# Mutating a minibinder against an Actinobacillus sigma-70 region 4 protein

The target is an RNA polymerase sigma-70 region 4 domain-containing protein from Actinobacillus, or possibly one domain of it. The binding site spans several helices and nearby loops, and is rich in lysine and arginine.

Target sequence: MAAAIDFIKKNYDLKKSLSQDEKEQLLRRFEISERSLETYISRARKEMRINSTDLGEKIYKLRKSDANVTWEEIARMFERTIDSVKALEKRYKKRLLEESSK

Starting minibinder, 92 residues: SELEEEVEEEVEEVLSYPGWEKFFNNAVFYLQIDFDLDEMEAKWVAVRLVRELRRKGISGEEALNNKERIMKEYSAYISKLIDELDALLEAQ

Predicted starting complex, target first:
Amino acid sequence: MAAAIDFIKKNYDLKKSLSQDEKEQLLRRFEISERSLETYISRARKEMRINSTDLGEKIYKLRKSDANVTWEEIARMFERTIDSVKALEKRYKKRLLEESSK
Amino acid sequence: SELEEEVEEEVEEVLSYPGWEKFFNNAVFYLQIDFDLDEMEAKWVAVRLVRELRRKGISGEEALNNKERIMKEYSAYISKLIDELDALLEAQ
Repeated sequence: MAAAIDFIKKNYDLKKSLSQDEKEQLLRRFEISERSLETYISRARKEMRINSTDLGEKIYKLRKSDANVTWEEIARMFERTIDSVKALEKRYKKRLLEESSK
Repeated sequence: SELEEEVEEEVEEVLSYPGWEKFFNNAVFYLQIDFDLDEMEAKWVAVRLVRELRRKGISGEEALNNKERIMKEYSAYISKLIDELDALLEAQ
């Protein structure tokens, strides 16, 4: 259920385990089984992972297009630490180089 | 692979530490999201992060209750671990 997945992504910190109370609220709100809820949480987390991978490319392209942007500005823009945004770009650049050498 | 087998052994050791399972599992997911690591890489780093926190005398309960602060404070250490992992993988 795409609507349930979007709601979960917007309203819960999926970097953490949901509490039992939070799970019960979702079971009632969407009238779903516990097994269905586990599936939706898993899909939401997978989407978070894909979006994070795409972020490295966005950071790389932003830095190429704007020589004046700072790492601090990028970290604020994407709500991450400076070390995180640097790592995301570095991992994208590594993938880019690996693809170009094939 | 040999590295994957070594990582799984280390993960089992860390999961045997009293009170560390929840922090470890949360850290593995956090590393995949915020540092773009795959699961094996995130486990390798999380094992070493847990070892470092334990060396400093931090309990699993304390780590879990302060997860967001710890992950932020250790982000430079995490980046160093990732550099070490990348070098190891490149040497294979």

All structures here are computed, and each change in binding comes from a model's assessment of the interface rather than from a measurement. Each variant is made from the best binder so far, the current lead, and compared with it.

## D34Y

Binder D34, in helix 2, forms salt bridges with target K15 and R80 and a backbone hydrogen bond to target S84. According to the prediction, D34Y makes the binder far worse at holding the target. No reliable pose emerges, probably because a bulky, neutral ring cannot replace a carboxylate between basic side chains. The starting design remains the lead.

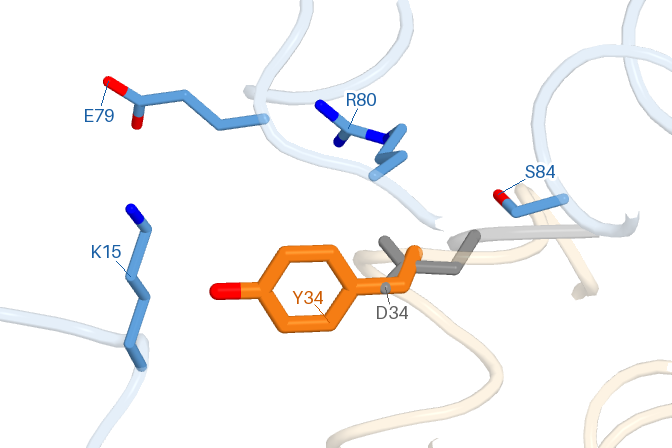
D34Y beside target K15, R80 and S84, with the old side chain gray, the new one orange and target residues blue. Only one of the repeated predictions is pictured each time, with dashes for its possible hydrogen bonds; the discussion ignores those that don't recur across predictions.

## E68K

Binder E68, in helix 4, lies near the like charge of target D13. The computed call on E68K is much worse, and the mutation is dropped. The binder's placement becomes uncertain. Lysine might seem a good partner for that aspartate, but target K16 is also nearby and may repel it.

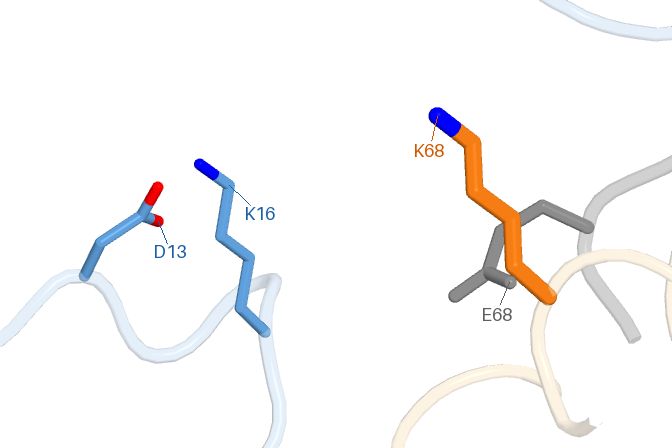
E68K with target D13 and K16.

## N26D

Binder N26, in helix 2, rests against target K16. For N26D, the predicted binding verdict is favorable. The aspartate hydrogen bonds to both the side chain and backbone of target S17, while binder I33 loses a backbone hydrogen bond to target S52. A charged acceptor probably suits this lysine-rich loop better than an amide does. N26D is carried forward.

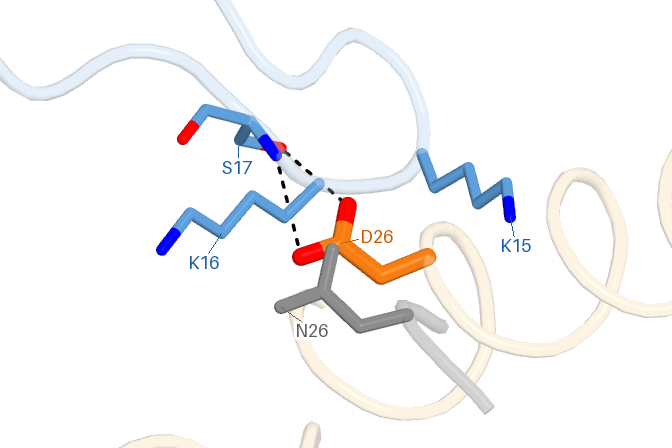
N26D with target K15, K16 and S17.

## F35R and L37I

Binder F35, at the end of helix 2, packs against target S84 and A87. In the following loop, L37 makes a backbone hydrogen bond to target R49. Combining F35R with L37I severely impairs modelled binding, so neither is kept. No dependable pose is found. Arginine may be unwelcome so near target R91, though its effect cannot be separated from that of the isoleucine.

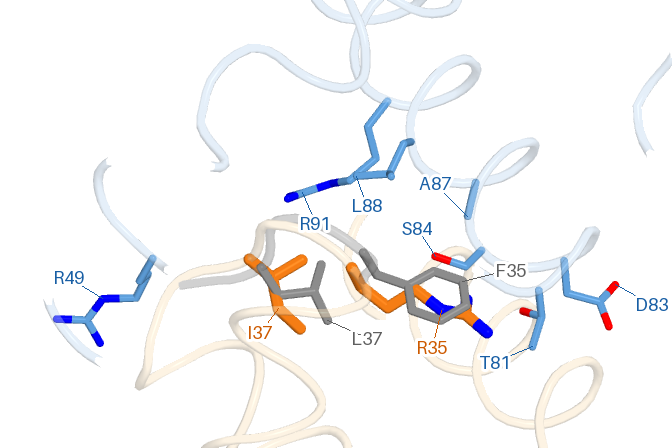
F35R and L37I with target R49, S84, A87 and R91.

## E41Y

Binder E41, in helix 3, forms a salt bridge with target R91. The E41Y variant is expected to bind about as well as the current lead, which stays. Tyrosine finds no lasting contact. Binder D36 and L37 lose their bonds to target R49, but F29 now touches that arginine and D36 hydrogen bonds to target T53, so gains may offset losses.

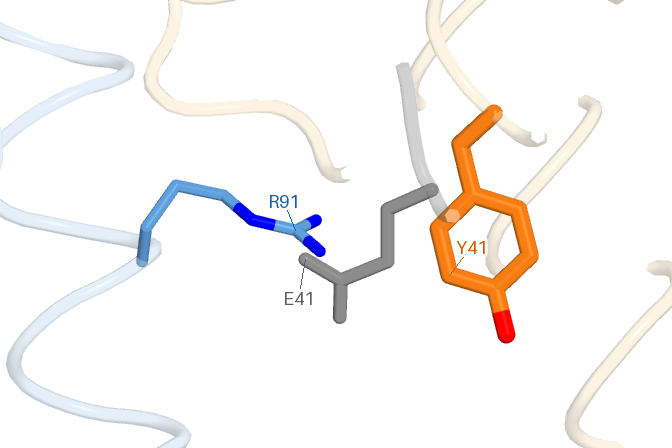
E41Y with target R91.

## E68W and S75N

In the current lead, binder E68 pairs with target K16 while still near target D13. Further along helix 4, S75 hydrogen bonds to target T81 and touches target D83. With E68W and S75N, predicted affinity is similar, and neither is adopted. Tryptophan lies against target K15 and K16, and asparagine keeps the bond to target T81. The new packing may make up for the lost salt bridge.

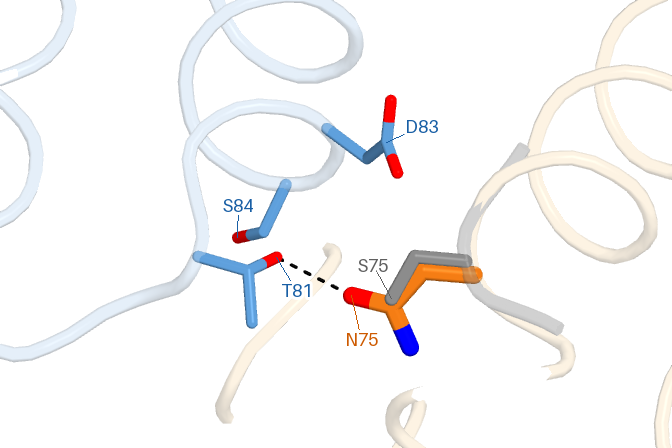
S75N with target T81, D83 and S84.

## I33D and F35M

Binder I33, in helix 2, sits against target M48 and R49, and F35 against target S84 and A87. According to the prediction, I33D with F35M leaves the binder worse at holding the target, so the lead is unchanged. Binder D33 gains a salt bridge to target K15 as D34 loses its own, and methionine touches target S84 and L88. The adjacent acids may compete for the lysine while nonpolar packing is sacrificed, although either mutation could contribute.

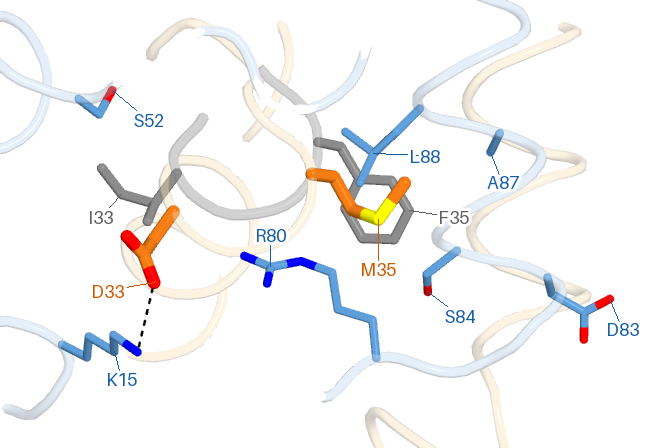
I33D and F35M with target K15, R80, S84 and L88.

## I33E and D34W

Binder I33 supplies packing against target M48 and R49, while D34 pairs with target K15 and R80. The computed call on I33E with D34W is far worse, and both are discarded. The model cannot place the binder with confidence, plausibly because nonpolar packing and charge pairing are removed together.

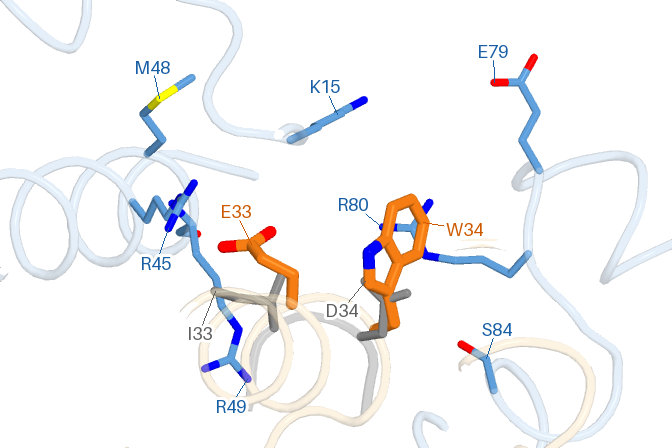
I33E and D34W with target K15, M48, R49 and R80.

## D26N and D34N

Binder D26 hydrogen bonds to target S17, and D34 bridges target K15 and R80. For D26N with D34N, the predicted verdict is strongly unfavorable, so both aspartates stay. Binder N26 only grazes the target loop, and N34 hydrogen bonds to target R80 and S84 but has no salt bridges. Since the amides nearly preserve shape, lost charge is the likely cause, with each position's share unresolved.

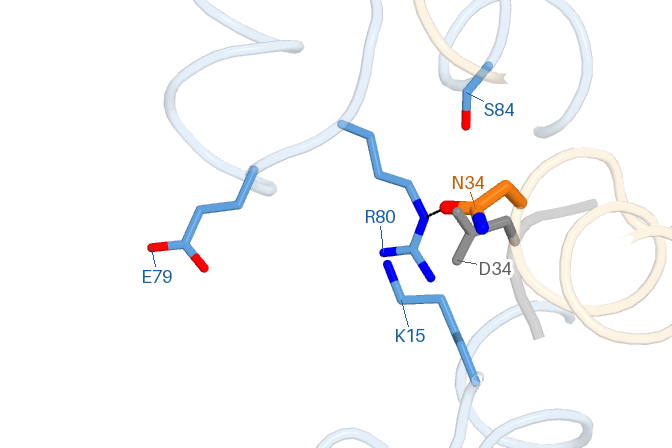
D34N with target K15, R80 and S84.

## I33E and F35Y

Binder I33 contacts target M48 and R49, and F35 contacts target S84 and A87. Pairing I33E with F35Y greatly impairs predicted binding, and the lead stands. The binder shifts: tyrosine keeps the ring's contacts, but E33 retains only a backbone hydrogen bond to target R80, and binder D34 loses its salt bridges. Disturbing the neighbors of D34 may pull it out of position.

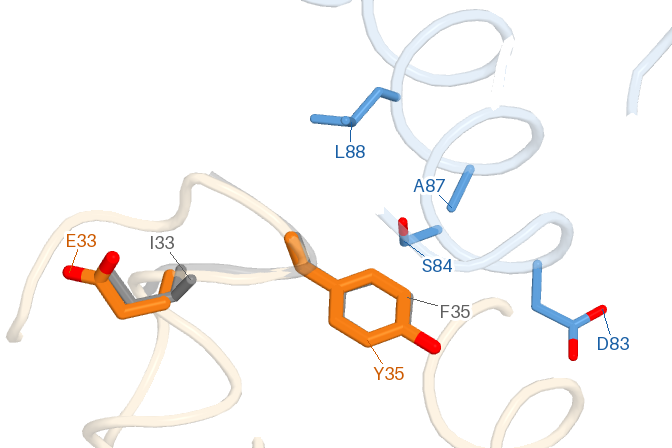
F35Y and I33E with target D83, S84, A87 and L88, the old binder overlaid on the new pose.

## D83R

The binder's own D83, in helix 4, forms a salt bridge with target K90. The D83R variant is expected to bind about as tightly as the current lead, and is not retained. Arginine has no stable partner, and binder D36 trades its salt bridge with target R49 for contacts with target T53. The pairing with target K90 therefore seems dispensable.

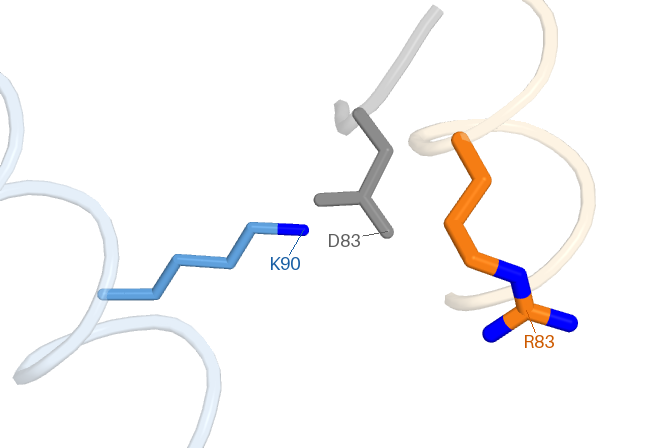
Binder D83R with target K90.

## E68D and I78F

Binder E68 pairs with target K16 near target D13, while I78, also in helix 4, has no persistent target contact. With E68D and I78F, predicted affinity is higher, and this variant becomes the lead. Aspartate keeps the same neighbors, phenylalanine makes no consistent contact, and binder S79 gains a hydrogen bond to the backbone of target D83. Helix 4 may sit slightly differently, but the contacts do not show which mutation helps.

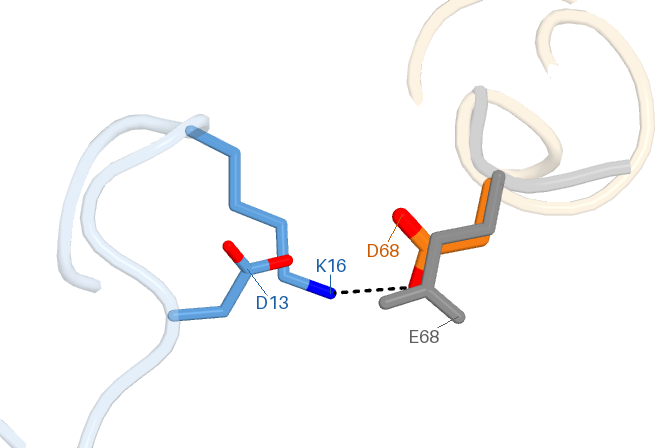
E68D with target D13 and K16.

## I33Q and S79M

Binder I33 lies against target M48 and R49, and S79 hydrogen bonds to the backbone of target D83. According to the prediction, I33Q with S79M makes the binder much worse at holding the target, and both are left behind. There is no trustworthy pose to inspect. Glutamine makes a nonpolar contact polar and methionine removes a hydroxyl, so either could be responsible.

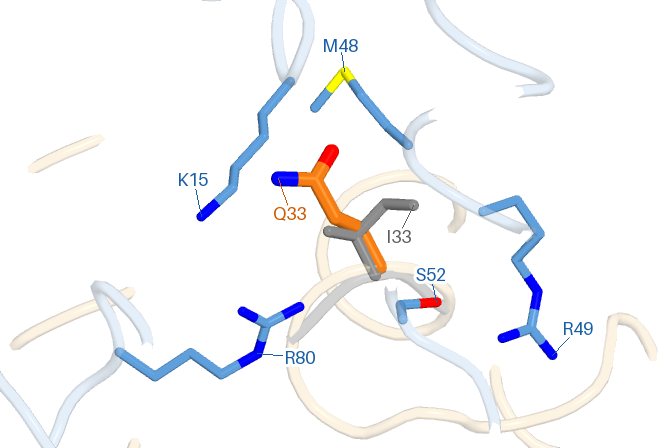
I33Q with target M48, R49 and R80, the variant overlaid on the earlier design's pose.

## K67E and E90D

In helix 4, binder K67 touches target K16 and hydrogen bonds to the backbone of target K15. Binder E90 pairs with target K94 near the like-charged target E98. The computed call on K67E with E90D is better, and both join the lead. Binder E67 still touches target K16 without the hydrogen bond, D90 keeps the same neighbors, and I33 gains contact with target K15. These small changes explain little, though a more negative binder may suit the basic site.

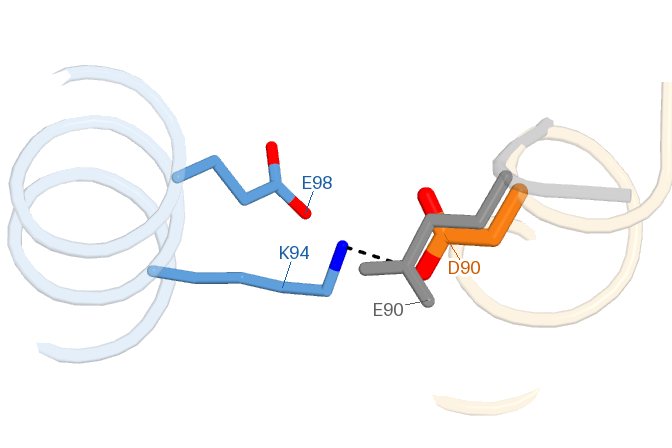
E90D with target K94 and E98.

## D36S and S79K

Binder D36, in the loop after helix 2, forms a salt bridge with target R49 and touches target T53. Binder S79 bonds to the backbone of target D83. For D36S with S79K, the predicted verdict is strongly unfavorable, and neither is kept. The pose is unresolved. Removing an acid and adding a base could both work against a positively charged surface.

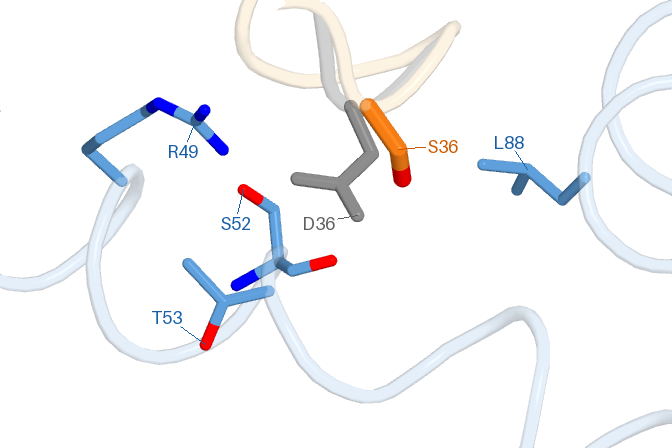
D36S with target R49 and T53, the variant overlaid on the earlier design's pose.

## L37D

Binder L37 meets target R49 through a backbone hydrogen bond. L37D is worth a look because it impairs predicted binding despite keeping that bond and adding a salt bridge to target R91. The contacts do not explain the loss, though leucine may help support the binder's loop. The lead keeps L37.

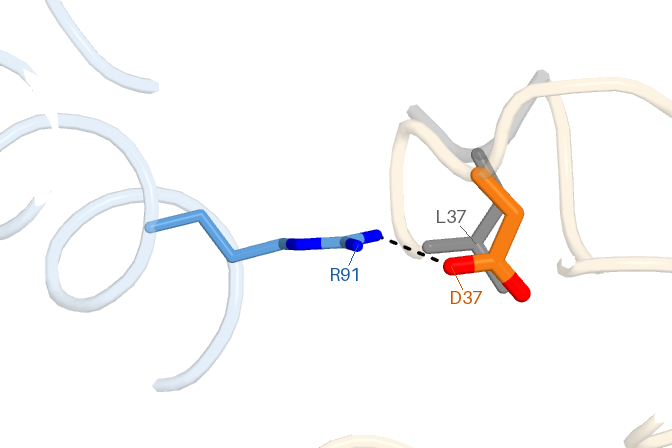
L37D with target R91.

## I33E and D34N

Binder I33 now packs against target K15, M48 and R49, beside the salt bridges from D34 to target K15 and R80. The variant with I33E and D34N is expected to bind far less tightly than the current lead, and is set aside. Hydrogen bonds to target R80 and S84 remain, but the packing and salt bridges vanish, and binder Q32, D36 and L37 lose their bonds to target R49. The contacts along this segment probably depend on one another.

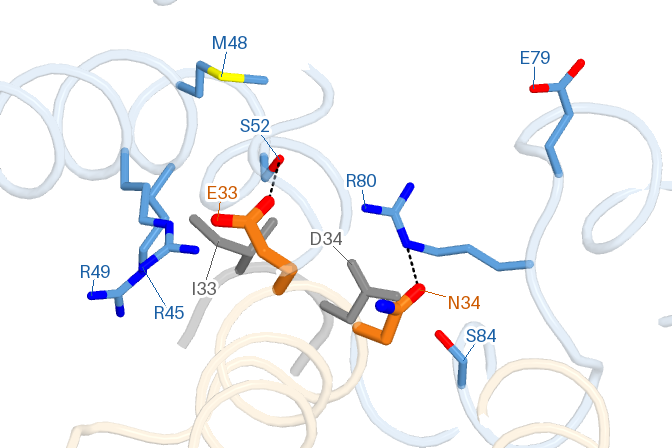
I33E and D34N with target M48, R49, R80 and S84.

## N26D, K67E, E68D, I78F and E90D together

The best design overall carries these five mutations. It is predicted to bind far better than the starting design, and its interface is modelled with confidence.

Final sequence: SELEEEVEEEVEEVLSYPGWEKFFNDAVFYLQIDFDLDEMEAKWVAVRLVRELRRKGISGEEALNNEDRIMKEYSAYFSKLIDELDALLDAQ

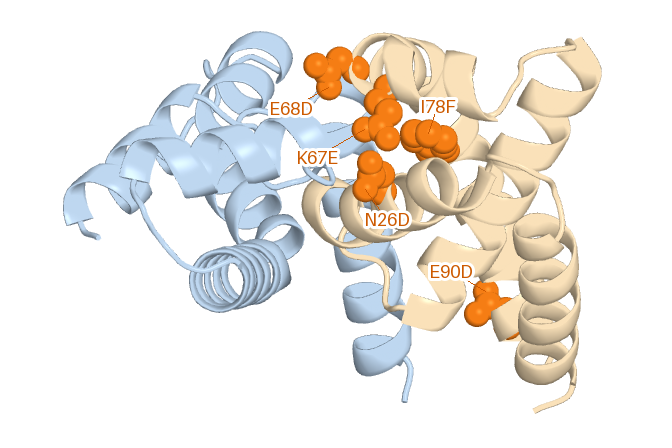
The final complex, with the target pale blue, the binder pale orange and side chains that differ from the start as orange spheres.

The predictions favor an acidic binder anchored by the end of helix 2 and the following loop. They prefer aspartate at binder position 34, between target K15 and R80, flanked by nonpolar side chains: I33 against target K15, M48 and R49, and F35 against target S84 and A87. Binder D26 engages target S17, while D36 and the backbone of L37 hold target R49. The evidence for binder positions 33, 35 and 36, and for serine at 79, comes only from paired mutations.

Along helix 4, the favored combination has acids at 67, 68 and 90 with phenylalanine at 78. The salt bridges from binder E41 and D83 each appear optional. The predictions argue against removing the charge at binder position 34, placing polar side chains at 33, putting lysine at 68, or trading L37 for aspartate, even when doing so creates a new salt bridge.